Researcher: The target is a phosphate acetyltransferase from Hyphomicrobiales: MRIGARASVSRRFEPAEIAAFHRLAGAPEADASTVPEPLVAGMISHLLGVELPGRGTNYLKQSLDFHHAAPASRALVASVEITRLRPEKHLCDLATTVTCDDGRLIATGRALVYVEDVASREPAPDREAS

The starting binder is a nanobody, numbered sequentially: DVQLVESGGGLVQAGGSLRVSCAASGRTSSLLRMGWFRQAPGKEREFVAAILLIIGIPYYADSVKGRFTISRDSAKNTVYLQMNSLKPEDTAVYYCAASTDTGNIYSSEESSFDYWGQGTQVTVSS

Here is the predicted structure of the unmutated complex.
Amino acid sequence: MRIGARASVSRRFEPAEIAAFHRLAGAPEADASTVPEPLVAGMISHLLGVELPGRGTNYLKQSLDFHHAAPASRALVASVEITRLRPEKHLCDLATTVTCDDGRLIATGRALVYVEDVASREPAPDREAS
Amino acid sequence: DVQLVESGGGLVQAGGSLRVSCAASGRTSSLLRMGWFRQAPGKEREFVAAILLIIGIPYYADSVKGRFTISRDSAKNTVYLQMNSLKPEDTAVYYCAASTDTGNIYSSEESSFDYWGQGTQVTVSS
């Protein structure tokens, strides 16, 4: 893993999926035209556990600020970037964002994660400064 | 209450390279993106490149893709434009611009940028 390494995922949430989430959450009449914040945050959790740093990653802290409601049926892009590594403590800090294909910034935040083998999990770098 | 100061402009031969930088100061915590516009004599100011500060995702005008690279420092208060394979058509005053707008983060429109620098001259000789 390297400081500046990034990963992203794109996904849409359709109204039927959102309605299913609301039924499970006990709010079956809730609006399905926007994506609930827990589902948006779940895109970031998926990235951390699957892509970067990947498997064996455990959340220690997360903060997210939401700037706009995420619309249903539009592509949302979650992105993460490594901002700090402490391999001796198995710690990785990341910047996190979620954007919409219409140009809106849905959420920004940070993650602190525990990764058993931080130094050996380098993804292909796409750092702007290399 | 945000000030942008450009530096690094100059004269370079066609095919050469030049790096310009922009330092932001003041109330910079709300800045979401910074970028570059340019204006040649007698022409309207045009978009060149911008970068989303918190995660470092860049975007470019078609005319500079593959030749120019925008980046930011770790403190996210300074952005750089590396200009390679320069052409005489790249001759312009290069203006740094910054935005706090969460609703249009990939816009190339002048009106979506809130703060502007004084500009730095880049001259590409043939």

How does it sit?

Modeller: Every structure and outcome here is computed, not measured. In CDR2, binder I55 rests on target strand residues S79, V80, E81, T96 and T97, with I54 against T108. In CDR3, binder T102 and I105 grip target loops around H68 and L105. Framework R72 forms a salt bridge with target E81.

Researcher: Does I55A/T102P leave the target bound more firmly than the parent does?

Modeller: No, far less firmly in the prediction, with no reliable pose. Alanine shortens the side chain covering the target strands. Proline lacks the hydroxyl and backbone NH that binder T102 offers where it hydrogen-bonds to target H68 and L105. Either loss could matter.

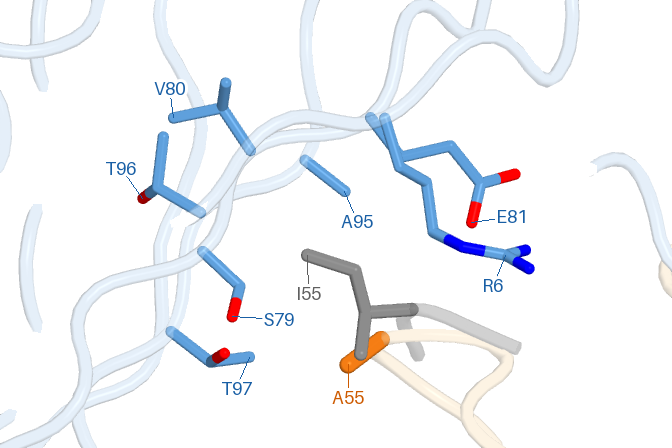
I55A on the parent's pose near target S79, E81 and T97, with the old side chain gray, the new one orange and target residues blue. Dashes in these pictures mark polar contacts in a single prediction; the text counts only contacts that most of the models share.

Researcher: Does N104R/I105S compromise recognition of the target?

Modeller: Yes, predicted recognition suffers badly, and the placement becomes uncertain. Binder N104 only grazes the target, but I105 packs against target T99, G103 and L105. Small, polar serine probably cannot replace that cover, though arginine may contribute.

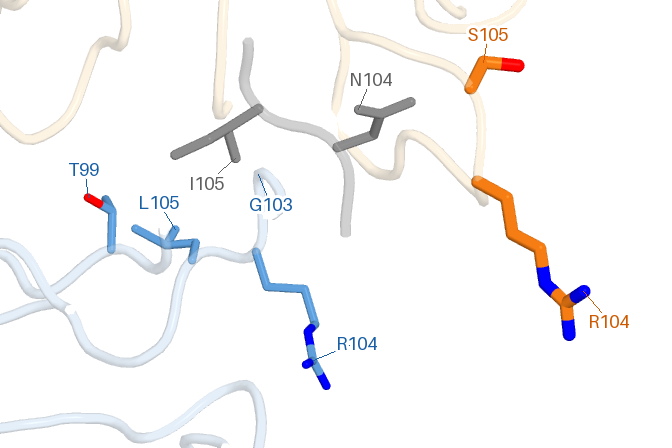
N104R/I105S on the parent's pose, beside target T99, G103 and L105.

Researcher: Up, down or flat: how does T102P/I105L affect binding?

Modeller: Sharply down, as modelled, without a dependable pose. Leucine keeps the greasiness of binder I105 but moves its branch, while proline again removes hydrogen-bond donors at 102. Their effects can't be separated.

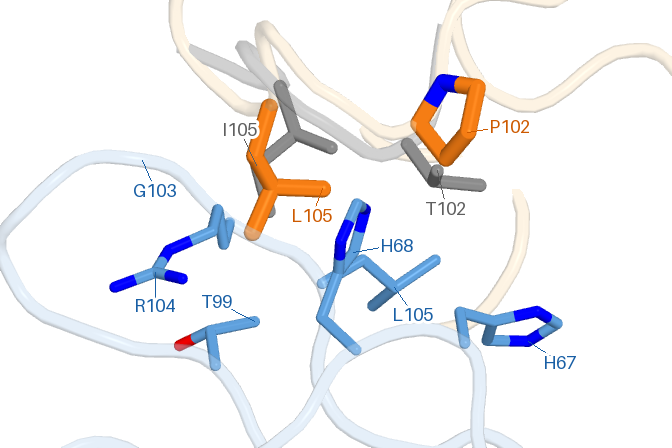
T102P/I105L on the parent's pose, near target H67, H68 and L105.

Researcher: Any binding benefit from I55Q/N104M?

Modeller: None. It's a large predicted liability, and no convincing complex forms. Glutamine puts a flexible amide where binder I55 packs on the strands, plausibly a greater disturbance than methionine at the peripheral 104.

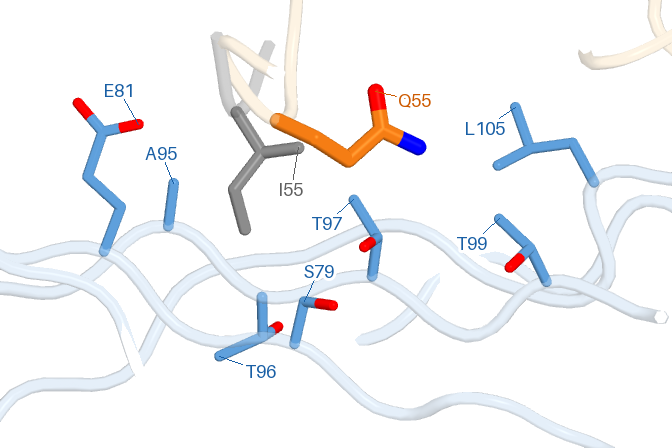
I55Q on the parent's pose, near target S79, E81 and T97.

Researcher: How's binding affected by I54E/I105P?

Modeller: Very negatively in the model, which finds no settled arrangement. Glutamate brings charge to binder I54's contact with target T108. Proline constrains CDR3 where binder I105 pairs its backbone with target G103, and may break that pairing.

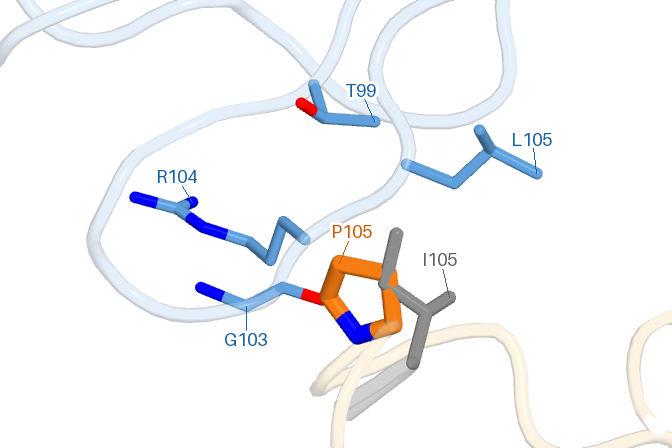
I105P on the parent's pose, beside target T99, G103 and L105.

Researcher: What does L32F/I55L do to affinity?

Modeller: It lowers predicted affinity greatly, leaving the pose unresolved. Binder L32, in CDR1, touches target L105, where a ring may crowd it. Both swaps stay hydrophobic, so I suspect shape matters at one or both sites.

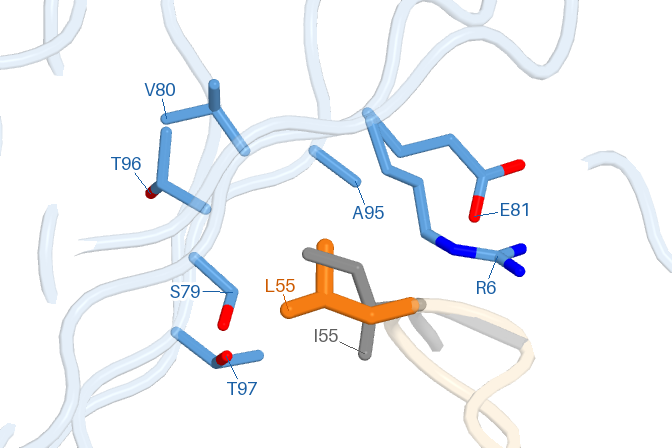
I55L on the parent's pose, near target S79, V80 and T97.

Researcher: Does I55P/I57V hold the target more firmly than the parent?

Modeller: No, less firmly by prediction, with no trustworthy pose. Binder I57 just brushes target S79, so trimming it seems the milder change. Proline at 55 may bend CDR2 away from the strands.

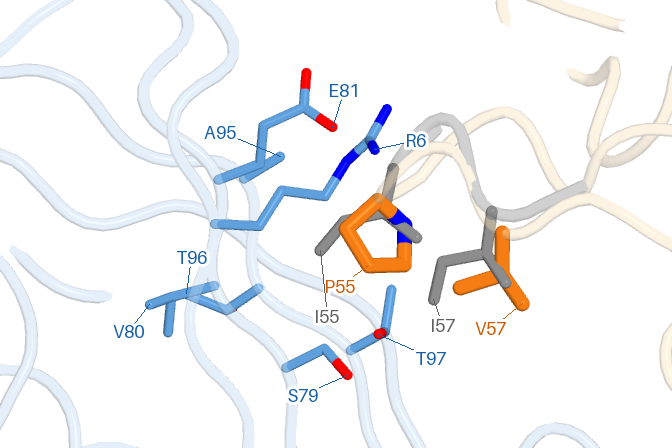
I55P/I57V near target S79, E81 and T97.

Researcher: Does N104A/I105F compromise recognition?

Modeller: Yes, severely in the prediction, and the docking is uncertain. Alanine gives up little direct contact, whereas phenylalanine may be too bulky for binder I105's place between target T99 and L105.

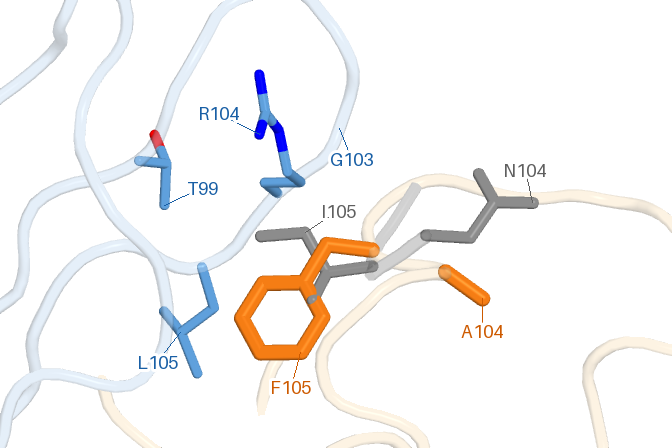
N104A/I105F on the parent's pose, beside target T99, G103 and L105.

Researcher: Up, down or flat for L32W/G56E?

Modeller: Predicted binding is far down, with no clear pose. Tryptophan adds bulk beside target L105. Binder G56 hydrogen-bonds through its backbone to target R6; glutamate might suit that arginine, but it restricts the backbone and brings negative charge near target E81.

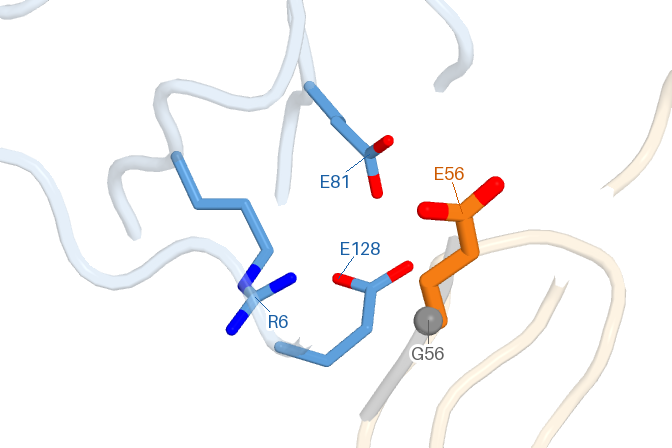
G56E on the parent's pose, with target R6, E81 and E128.

Researcher: Any benefit from I57L/N104I?

Modeller: None. The model gives a heavy penalty and no assured placement. Binder I57 and N104 hardly reach target S79 and G103, so the contacts don't explain this.

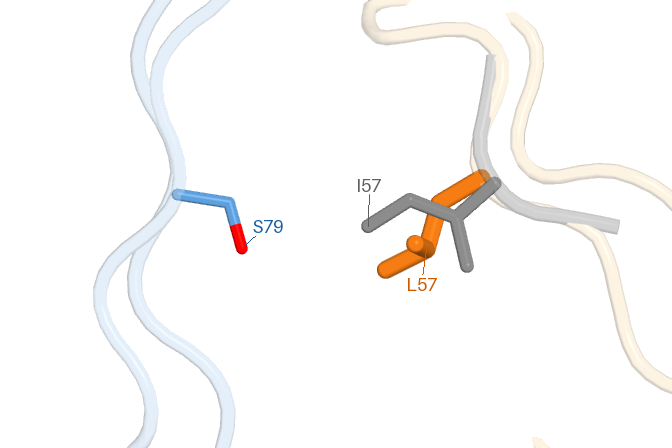
I57L beside target S79.

Researcher: How's binding affected by L32W/T102D?

Modeller: Very negatively, as computed, and no pose stands out. Aspartate could accept a hydrogen bond from target H68, but lacks the methyl group of binder T102, which packs on target H67 and L105. Tryptophan's bulk is an equally possible cause.

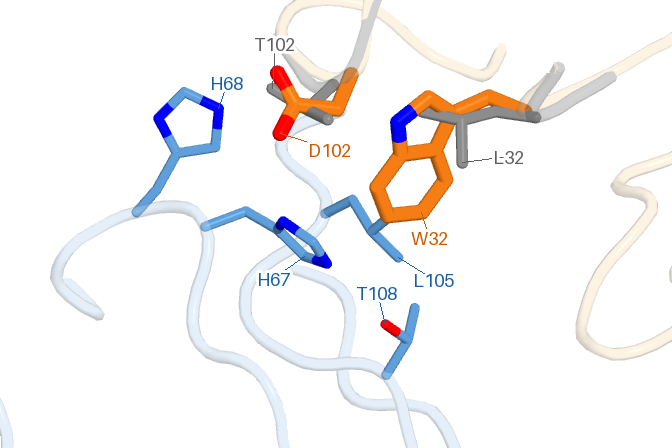
L32W/T102D on the parent's pose, near target H67, H68 and L105.

Researcher: What does I55V/G103E do to affinity?

Modeller: It raises predicted affinity, so this mutant becomes the parent. Binder V55 keeps target S79, T96 and T97 and picks up A95, though V80 and E81 drop out. Valine retains isoleucine's branching next to the backbone and may seat more neatly. Binder G103 only skimmed the target loops, whereas E103 packs on target H68. Either swap could supply the gain.

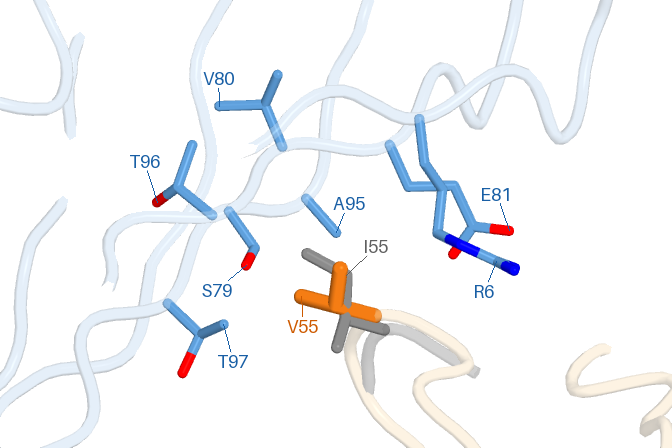
I55V near target S79, A95, T96 and T97.

Researcher: Does L32I/T100A bind more firmly than this parent?

Modeller: Yes, more firmly in the model, and both swaps carry forward. Binder I32 touches target L105 as leucine did, and CDR3 position 100 has no steady contact before or after, so these contacts leave the gain unexplained. In this new parent, binder V55 also reaches target R6, V80 and E81, and E103 reaches R104.

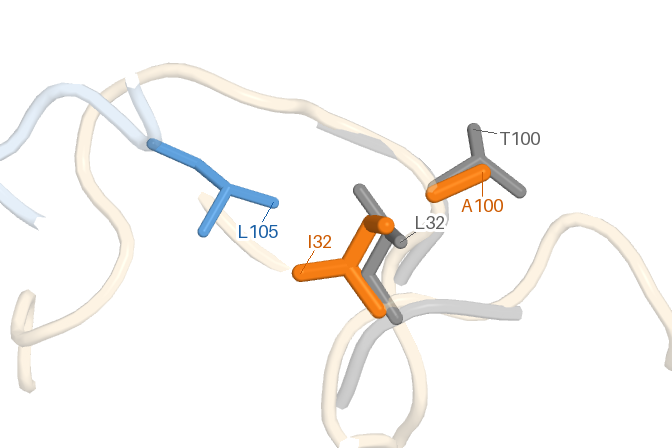
L32I/T100A with target L105.

Researcher: Does V55F/T102S compromise recognition?

Modeller: Yes, predicted recognition falls steeply, with no credible pose. Phenylalanine may overfill binder V55's site on the strands. Serine keeps the hydroxyl of binder T102 but loses its methyl, perhaps loosening the packing on target H67 and L105.

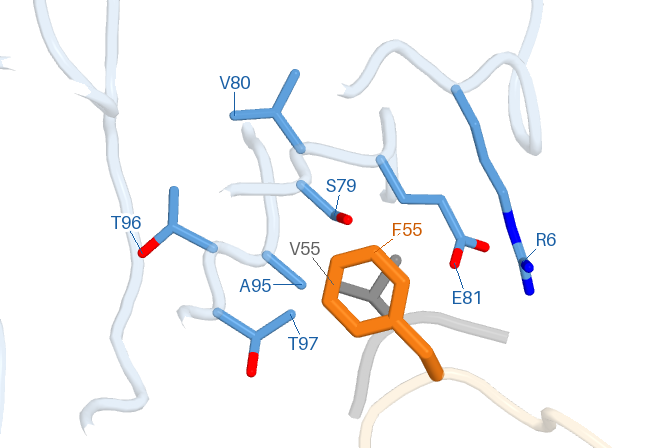
V55F on the parent's pose, near target S79, A95 and T97.

Researcher: Up, down or flat for V55I/I105V?

Modeller: Down, by prediction. Restored binder I55 loses target R6, A95 and T96, and I54 loses T97. Binder V105 keeps the backbone bond to target G103 but no longer packs on T99, G103 or L105. Binder Y106 now touches target T99, apparently without making up the loss.

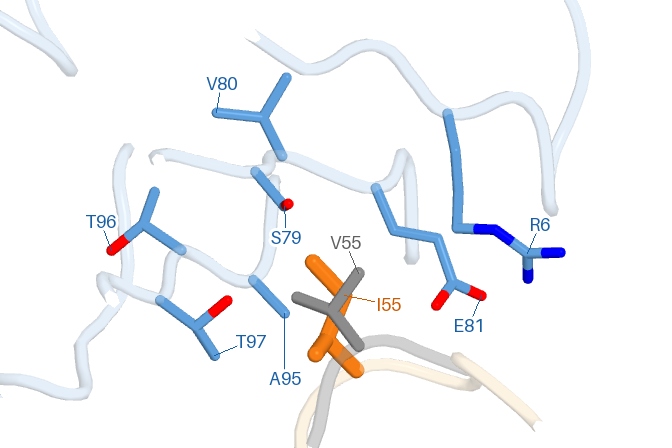
V55I near target R6, A95, T96 and T97.

Researcher: Any benefit from L52A/E103S?

Modeller: None. It's a major predicted liability, and the pose becomes doubtful. Serine probably cannot match binder E103's reach to target H68 and R104, yet glycine there still allowed a pose. Binder L52 scarcely meets target T99, but it may support CDR2.

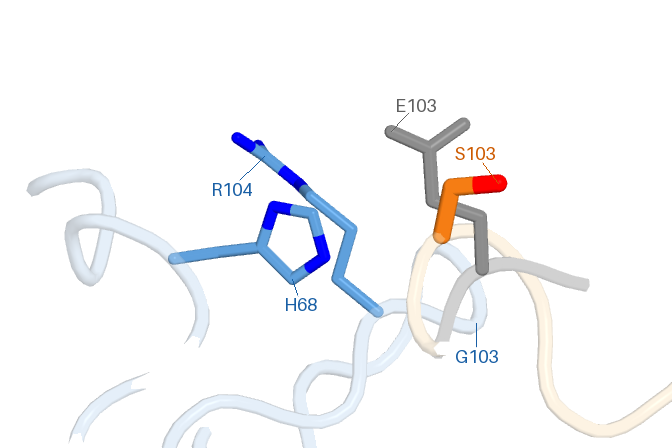
E103S on the parent's pose, near target H68, G103 and R104.

Researcher: Which design comes out best overall?

Modeller: L32I/I55V/T100A/G103E, predicted to bind far better than the start, with moderate confidence in its interface: DVQLVESGGGLVQAGGSLRVSCAASGRTSSLIRMGWFRQAPGKEREFVAAILLIVGIPYYADSVKGRFTISRDSAKNTVYLQMNSLKPEDTAVYYCAASADTENIYSSEESSFDYWGQGTQVTVSS

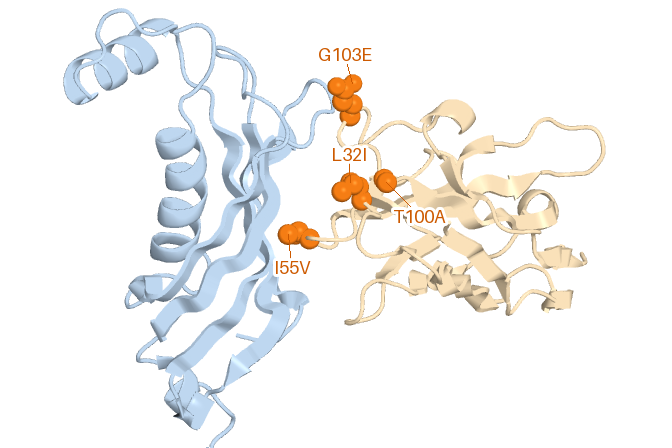
The whole final complex, with the target pale blue, the binder pale orange and side chains changed from the start as orange spheres.

Researcher: What does this target want from a binder?

Modeller: The predictions favor compact side chains branched next to the backbone. On the target strands, that means binder V55, with I54 beside it. On the target loops, it means binder I32 against L105, T102 packing on H67 and hydrogen-bonding to H68 and L105, and I105 covering T99, G103 and L105. Binder E103 adds reach toward target H68 and R104.

The favored design also keeps binder G56's backbone bonds to target R6 and E81, R72's salt bridge to E81, and the backbone pairing of N104 and I105 with target G103. Binder K76 lies near the like-charged target R110, an untested feature.

The predictions argue against aromatics at binder 32, 55 and 105, prolines in the contact loops, and assuming that peripheral residues are free to change. Because every swap comes paired, these preferences remain inferences.